A surface that mixes arginines and lysines with nonpolar side chains poses a chemical problem: a binder has to cover the greasy parts while accommodating charges that are costly to take out of water. Here that surface belongs to the bacterial large ribosomal subunit protein bL17, and the binder is a helical minibinder of 78 residues. All structures and binding effects described here are predicted by computation, and none is measured.

Target sequence: MKHRVKKHRLSRNSSHRMSLICNLSVSIIEHGRLQTTLAKARALRPFIEKLITKARVPDSLSVRRLLLSRIKNEAAVTKLINEVARRYTDRPGGYCRIVKTGYRVGDAAPMAIIEFV

Starting binder sequence: DDEMEKLEKFIDKALDEAVKIVKKNMGKYKKIPDKEAMKELKDKKKEFKKMKKLKASDDDLIDLGSLLWMAVALYLGQ

The predicted pose of the binder on its target:
């Protein structure tokens, strides 16, 4: 059954990975913090920090279009520009911290909270 | 400019660490890593080093680093 689809697994895996990063981005923008695995938090941190840096340029239509191309959620982009990025105009970077919170039962996966500082 | 250089070093270290974590844990978990997935991770590491030599944009390097860490997470079932 898995071999019926002719699409390359590498293309689908890359799109899947980017979609997961985008979904995590929306979640942390909406809630300000997110509990996930440590590996996923490490994947998210550089991506979201780059977006915050871009969003610090206020009221630019080209920046808004760029951010939409990355996370494809208008409400999240609006919140990123109007709320999240405005908190860090005095800071050159380092907008997120990762706090290790232990290990998940079953597979012992390291868990963490990633949150805006 | 110093902040971007620090980020590049962090991503490069993260990619090397991700490869080591996958290798180190191949025998410790109930799941044995797929040889195809390990090859993909190694190929992405080589791609990252090549993009650095060709002076690829910081945006592209950051995206690749994030994709590599996500690949590690999914490969480990996390």
């Amino acid at each position: 059954m898995k071999h019926r689809v002719k699409k390359h697994r590498l293309s689908r895996n890359s799109s899947h990975r980017m979609s997961l990063i985008c979904n995590l981005s929306v979640s942390i923008i909406e809630h300000g913090r997110l509990q996930t695995t440590l590996a996923k938090a490490r994947a998210l941190r550089p991506f979201i920090e780059k977006l915050i840096t871009k969003a610090r340029v206020p009221d630019s239509l080209s920046v808004r279009r760029l951010l939409l191309s990355r996370i494809k959620n208008e409400a999240a982009v609006t919140k990123l520009i109007n709320e999240v990025a405005r908190r860090y105009t005095d800071r050159p970077g380092g907008y997120c911290r990762i706090v290790k919170t232990g290990y998940r039962v079953g597979d012992a996966a390291p868990m963490a909270i990633i949150e805006f500082v | 400019d110093d902040e971007m250089e620090k980020l590049e070093k962090f991503i490069d270290k993260a990619l090397d660490e991700a490869v080591k974590i996958v290798k180190k844990n191949m025998g410790k978990y109930k799941k044995i890593p797929d040889k195809e997935a390990m090859k993909e991770l190694k190929d992405k590491k080589k791609e990252f080093k090549k993009m650095k030599k060709l002076k690829a944009s910081d945006d592209d390097l950051i995206d690749l680093g994030s994709l590599l860490w996500m690949a590690v997470a999914l490969y480990l079932g996390q």

The starting binder makes most of its contacts through helix 3. Each step applies one or two substitutions to the best design so far and is compared with it. Substitutions carry forward only when the variant ranks better.

Step 1 is L67P, in helix 3, where the leucine rests against target R17 and M18. The variant ranks worse. It has no reliable placement on the target, plausibly because proline both disturbs the helical backbone and removes the leucine's packing surface.

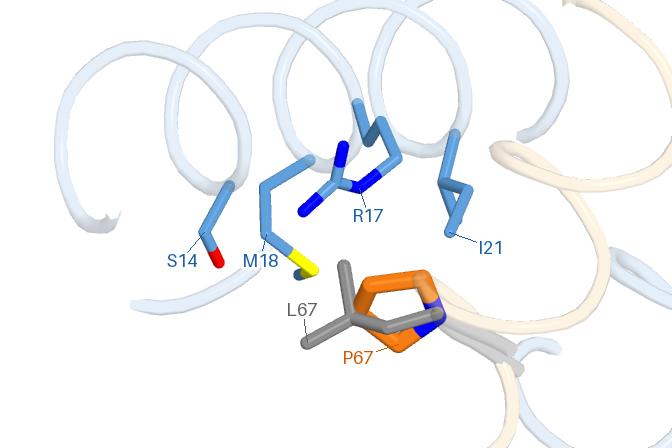
L67P near target S14, R17, M18 and I21, with the old side chain in gray, the new one in orange and target residues in blue. Throughout, dashed lines are the polar contacts of just the one model drawn; the text goes by what most predictions agree on, which may be fewer bonds.

Step 2 makes I21V in helix 1, at an isoleucine that only grazes target R42. Predicted binding is essentially unchanged. Valine brushes the same arginine, so the missing methyl group seems to matter little, and the binder keeps I21.

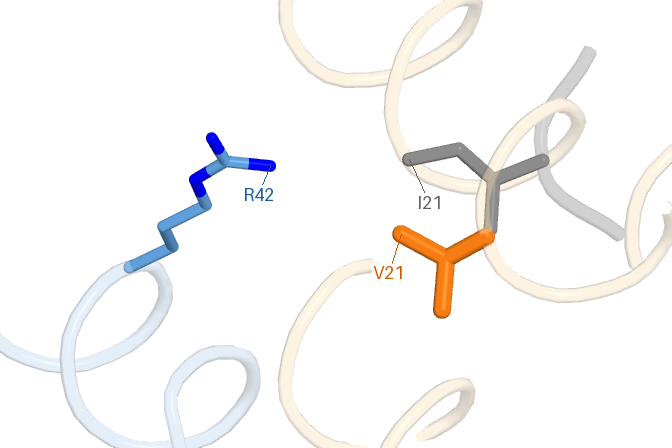
I21V beside target R42.

Step 3 introduces G65E in helix 3, where the glycine has no consistent contact with the target. This design is predicted to bind better. E65 lies against target P46, and the binder shifts so that its M38 meets target R42. The added packing may explain the gain, as may glutamate's greater tendency to form a helix. G65E becomes part of the best design so far.

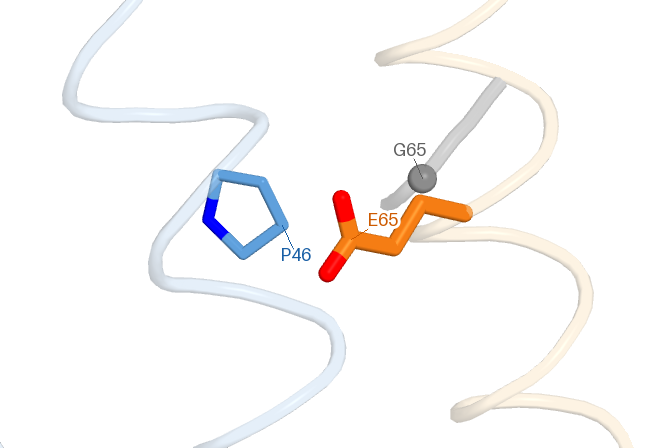
G65E beside target P46.

Step 4 tries S66I in helix 3, replacing a serine that hydrogen-bonds to the target backbone at A43 and F47. A much weaker binder is expected. No dependable bound arrangement emerges. Isoleucine has no hydroxyl to make those bonds, and its branched side chain probably crowds a spot very close to the target's main chain.

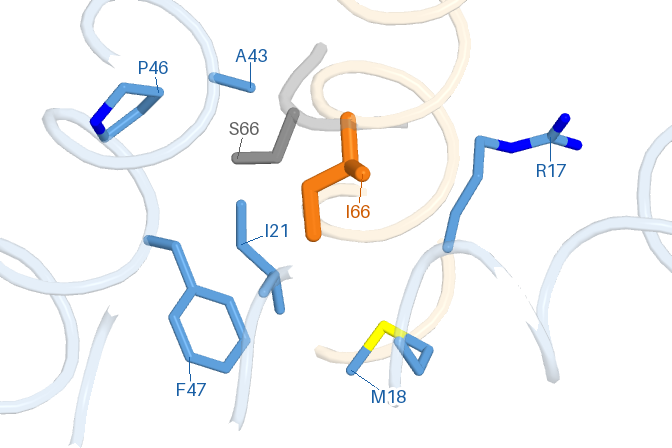
S66I among target R17, M18, I21, A43, P46 and F47.

In step 5, W69N replaces the helix 3 tryptophan that lies across target R42 and A43. The design ranks far worse, and its position on the target becomes uncertain. A small polar amide is unlikely to replace the broad surface that an indole ring offers to those two residues.

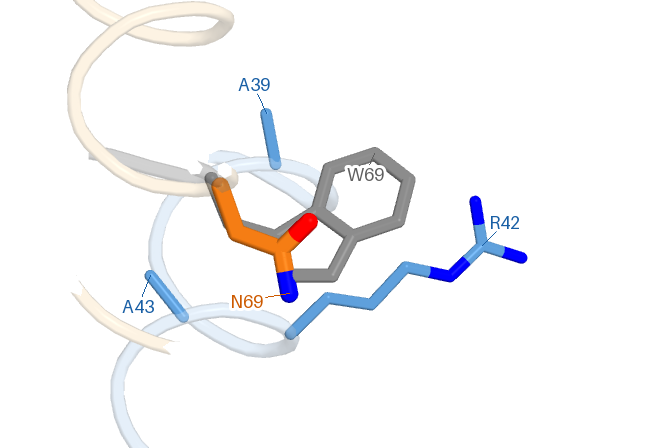
W69N near target A39, R42 and A43.

Step 6 makes S66V, again at the serine bonded to the backbone of target A43 and F47. It is predicted to bind far worse, with no well-defined complex. Valine is smaller than isoleucine yet also fares badly, which points toward what they share: branching close to the backbone and no hydroxyl.

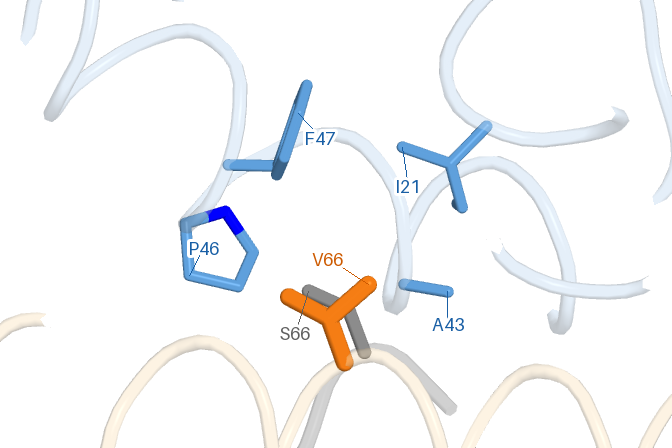
S66V near target I21, A43, P46 and F47.

Step 7 combines D34N and L67F. Binder D34, in helix 2, has no regular partner on the target, while L67 now touches target S14, R17 and M18. The pair ranks far worse, and the binder cannot be placed with confidence. A rigid ring may fit poorly in the leucine's space, although a contribution from D34N cannot be excluded.

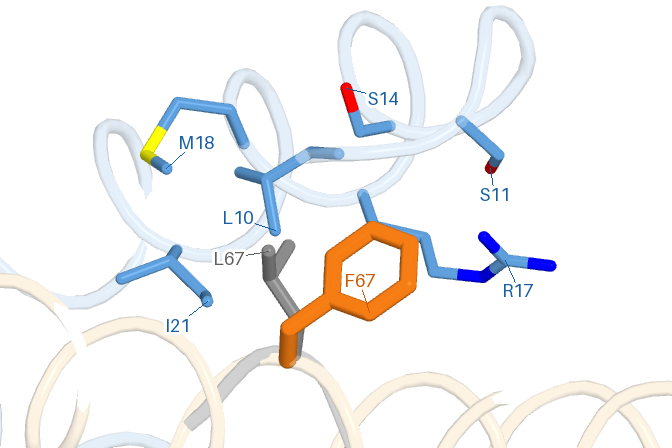
L67F among target L10, S11, S14, R17, M18 and I21.

Step 8 brings I62R and A73V into helix 3. The isoleucine sits against target P46 and K50, and the alanine against target A39 and K40. The result is expected to be a much weaker binder, and it yields no trustworthy contacts. Arginine would put a positive charge near target K50, and valine would add bulk at a close contact. Either or both could be responsible.

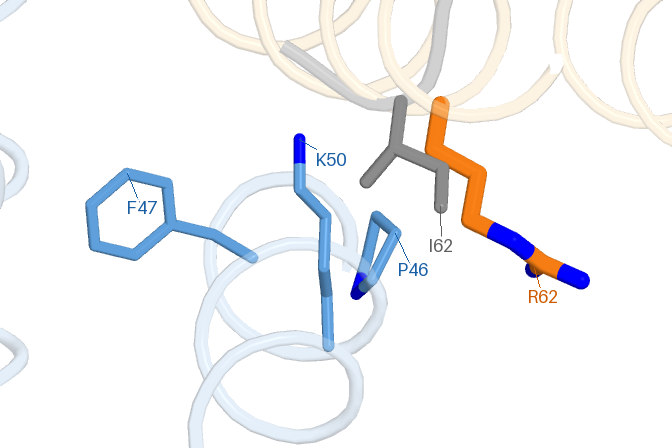
I62R near target P46, F47 and K50.

Step 9 pairs W69K with Q78S. The tryptophan covers target R42 and A43, while Q78, in the binder's terminal loop, touches target T37 and A109 and makes a backbone hydrogen bond with target K40. Predicted binding is far worse, with no settled placement. Trading the ring for a positive charge beside an arginine is a likely cause, in line with step 5, but the effect of Q78S alone is unknown.

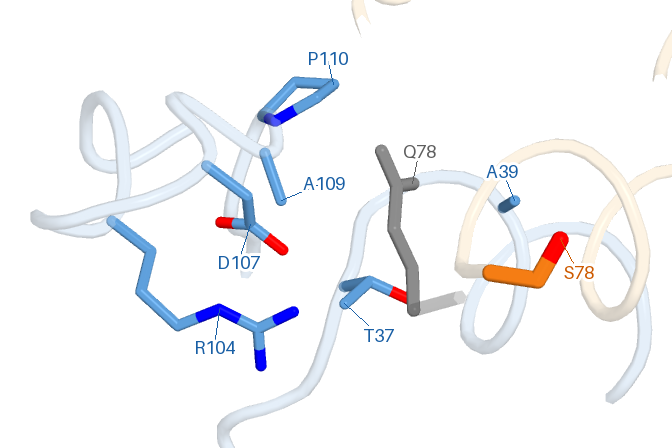
Q78S, with the variant laid onto the earlier design's pose, near target T37, A39, R104, D107, A109 and P110.

Step 10 makes E5D and D63W. Binder E5, in helix 1, makes no lasting target contact. D63, in helix 3, touches target M18 and forms salt bridges with target K50 and R70. This variant ranks far worse, and how it would sit on the target is unclear. Removing a charge that serves two basic residues is the more plausible cause, though the substitutions are not tested separately.

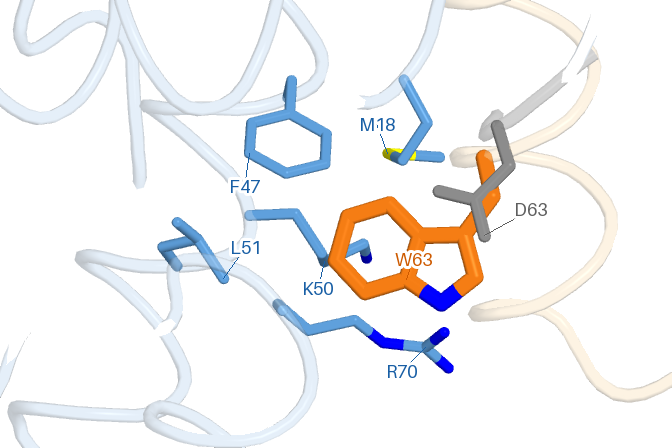
D63W among target M18, F47, K50, L51 and R70.

In step 11, E65N changes the glutamate lying on target P46, and L67D changes the leucine against target S14, R17 and M18. A weaker binder is expected. The model offers no reliable complex to inspect. Both new side chains are less favorable in a helix, and aspartate gives up the leucine's nonpolar surface, so the cost may be shared.

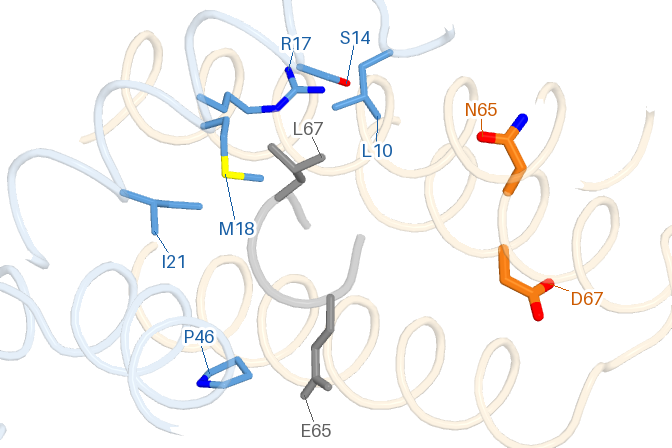
L67D and E65N, with the variant laid onto the earlier design's pose, near target L10, S14, R17, M18, I21 and P46.

Step 12 is M70V, at a helix 3 methionine that reaches among target R17, L20, I21, K40 and A43. The design is predicted to bind far worse and loses its defined position. Methionine is long and flexible, and the short, branched valine probably cannot fill the same space.

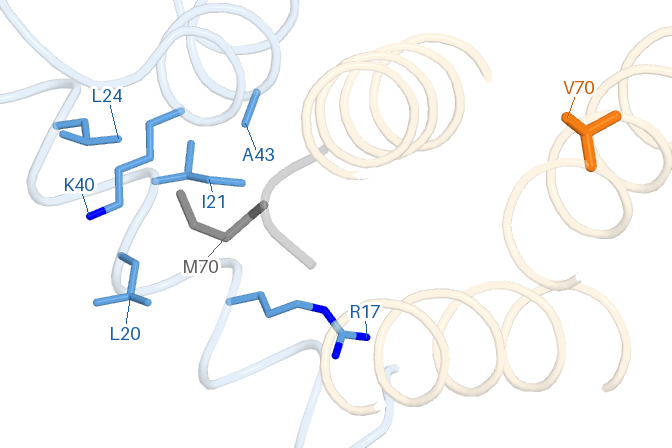
M70V, with the variant laid onto the earlier design's pose, among target R17, L20, I21, L24, K40 and A43.

Step 13 combines K44F and L74D. Binder K44, in helix 2, has no consistent target contact, and L74, in helix 3, leans on target R17 and L20. The variant ranks far better. F44 now packs against target L10, and D74 forms a salt bridge with target R17.

The binder also shifts. Its E17 and E40 gain salt bridges with target R42 and R17, respectively, and its E47 reaches target L10. Meanwhile binder M38 leaves target R42, and binder D59 loses its packing and backbone hydrogen bond with target K50. A new nonpolar contact and better charge pairing plausibly both help, but neither substitution can be credited alone. Both join G65E in the best design so far.

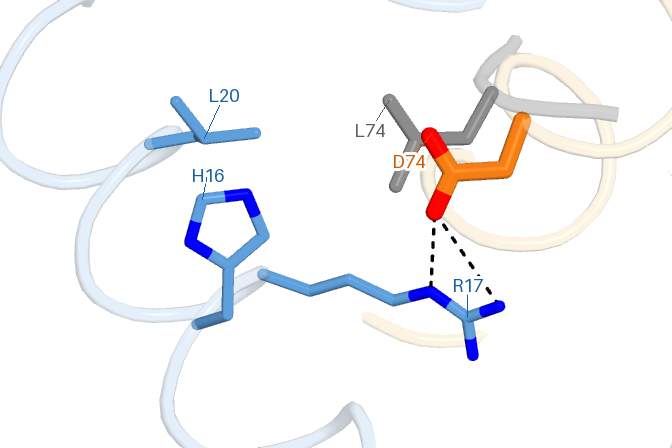
L74D near target H16, R17 and L20.

Step 14 makes D60N and S66V in helix 3. Binder D60 has no regular target partner, and S66 now hydrogen-bonds to the backbone of target A43. This design is predicted to bind worse. Valine nestles against target I21, A43 and F47, and binder D58 gains packing with target K50. However, binder D59 loses its salt bridge to that lysine, and binder D63 leaves target M18. As step 6 also disfavors valine, the likely lesson is that nonpolar contact here does not repay the lost hydrogen bond.

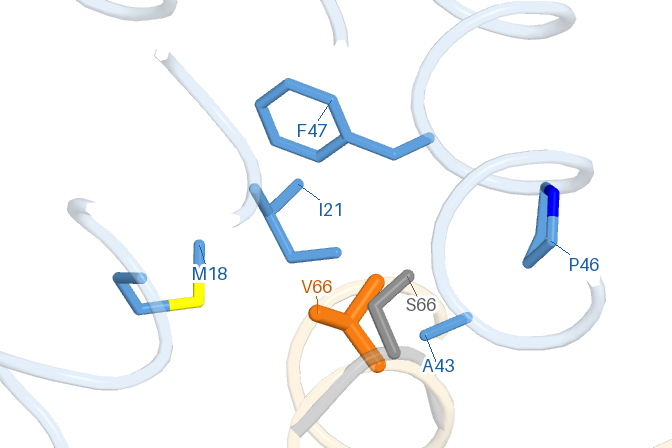
S66V among target M18, I21, A43, P46 and F47.

Step 15 pairs M51Q, at a helix 2 methionine without lasting target contact, with S66Y, at the serine bonded to target A43. It ranks far worse. Q51 just brushes target H8, while Y66 presses against target M18, A43 and F47. Binder D58 and D59 lose their salt bridges with target K50, and binder D63 gains one while leaving target M18. Tyrosine's hydroxyl is probably too far out to stand in for serine's, and its ring may displace neighboring contacts, although M51Q could also play a part.

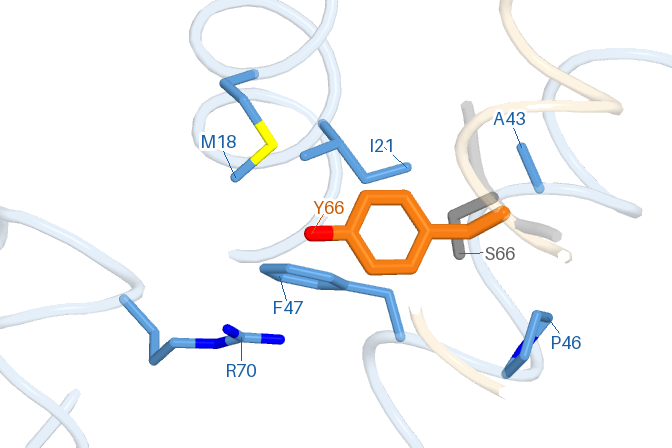
S66Y among target M18, I21, A43, P46, F47 and R70.

Step 16 tries D63G, at the aspartate that touches target M18 and pairs with target R70. The variant is expected to be a much weaker binder, and no convincing placement is found. Glycine removes the charge and may loosen the helix. Taken with step 10, this suggests that the acidic side chain matters.

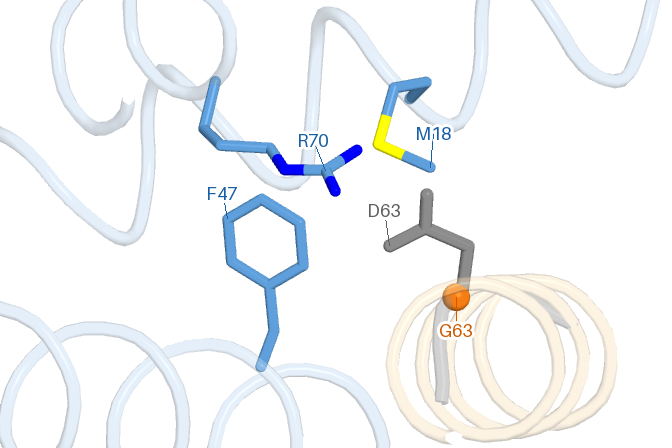
D63G near target M18, F47 and R70.

Step 17 makes D74E, lengthening the side chain that pairs with target R17. The ranking is about the same. E74 keeps the salt bridge and adds packing against that arginine. Around target K50, binder D58 and D59 lose their salt bridges, D63 gains one, and D59 gains packing and a backbone hydrogen bond. These exchanges appear to balance out, and the binder keeps D74.

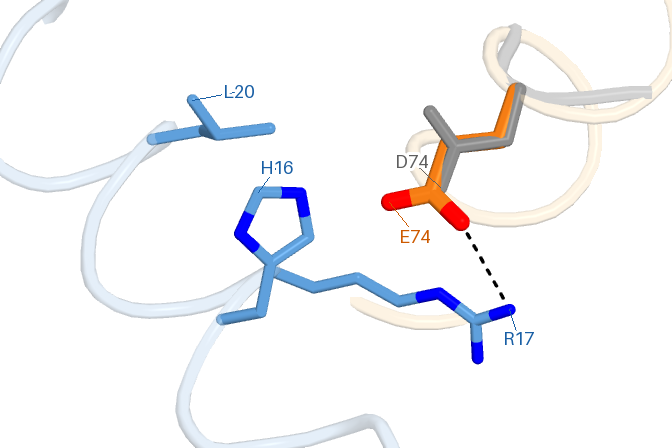
D74E near target H16, R17 and L20.

The best design overall comes from step 13 and carries K44F, G65E and L74D. It is predicted to bind far better than the start, and its interface is modelled with confidence.

Final binder sequence: DDEMEKLEKFIDKALDEAVKIVKKNMGKYKKIPDKEAMKELKDFKKEFKKMKKLKASDDDLIDLESLLWMAVADYLGQ

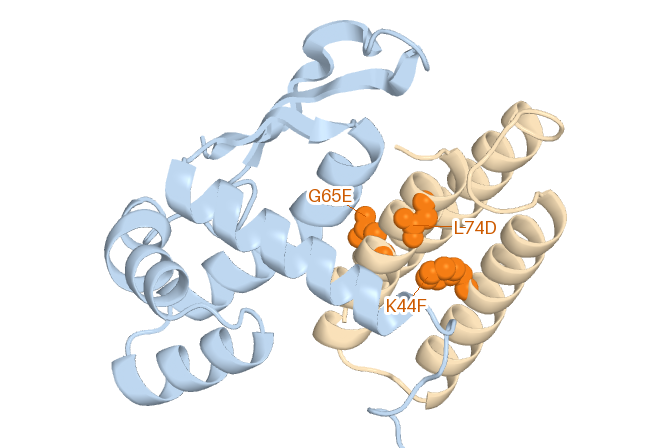
The whole final complex, with the target in pale blue, the binder in pale orange and side chains that differ from the start as orange spheres.

For this target, the predictions favor a closely fitted helix surrounded by acidic side chains. At its center, binder M70 supplies a long, flexible side chain against target R17, I21, K40 and A43, and binder W69 a broad ring over target R42 and A43. Aliphatic side chains suit binder positions 62 and 67, facing target P46 and K50 and target S14, R17 and M18, respectively. Binder position 66 favors a small serine that can hydrogen-bond to the target backbone.

Around that center, the binder's acids meet the target's bases: E17 with target R42, E40 and D74 with target R17, D58 and D59 with target K50, D59 also with target K54, and D63 with target R70. Either aspartate or glutamate serves at binder position 74. Glutamate is favored over glycine at 65, and a phenylalanine at 44, against target L10, is supported only in combination with an acid at 74.

The predictions argue against branched or bulky side chains at binder position 66, proline at 67, smaller replacements for W69 or M70, and removal of the acid at 63. Arginine at 62 and phenylalanine or aspartate at 67 also look unfavorable, although that evidence comes only from paired substitutions.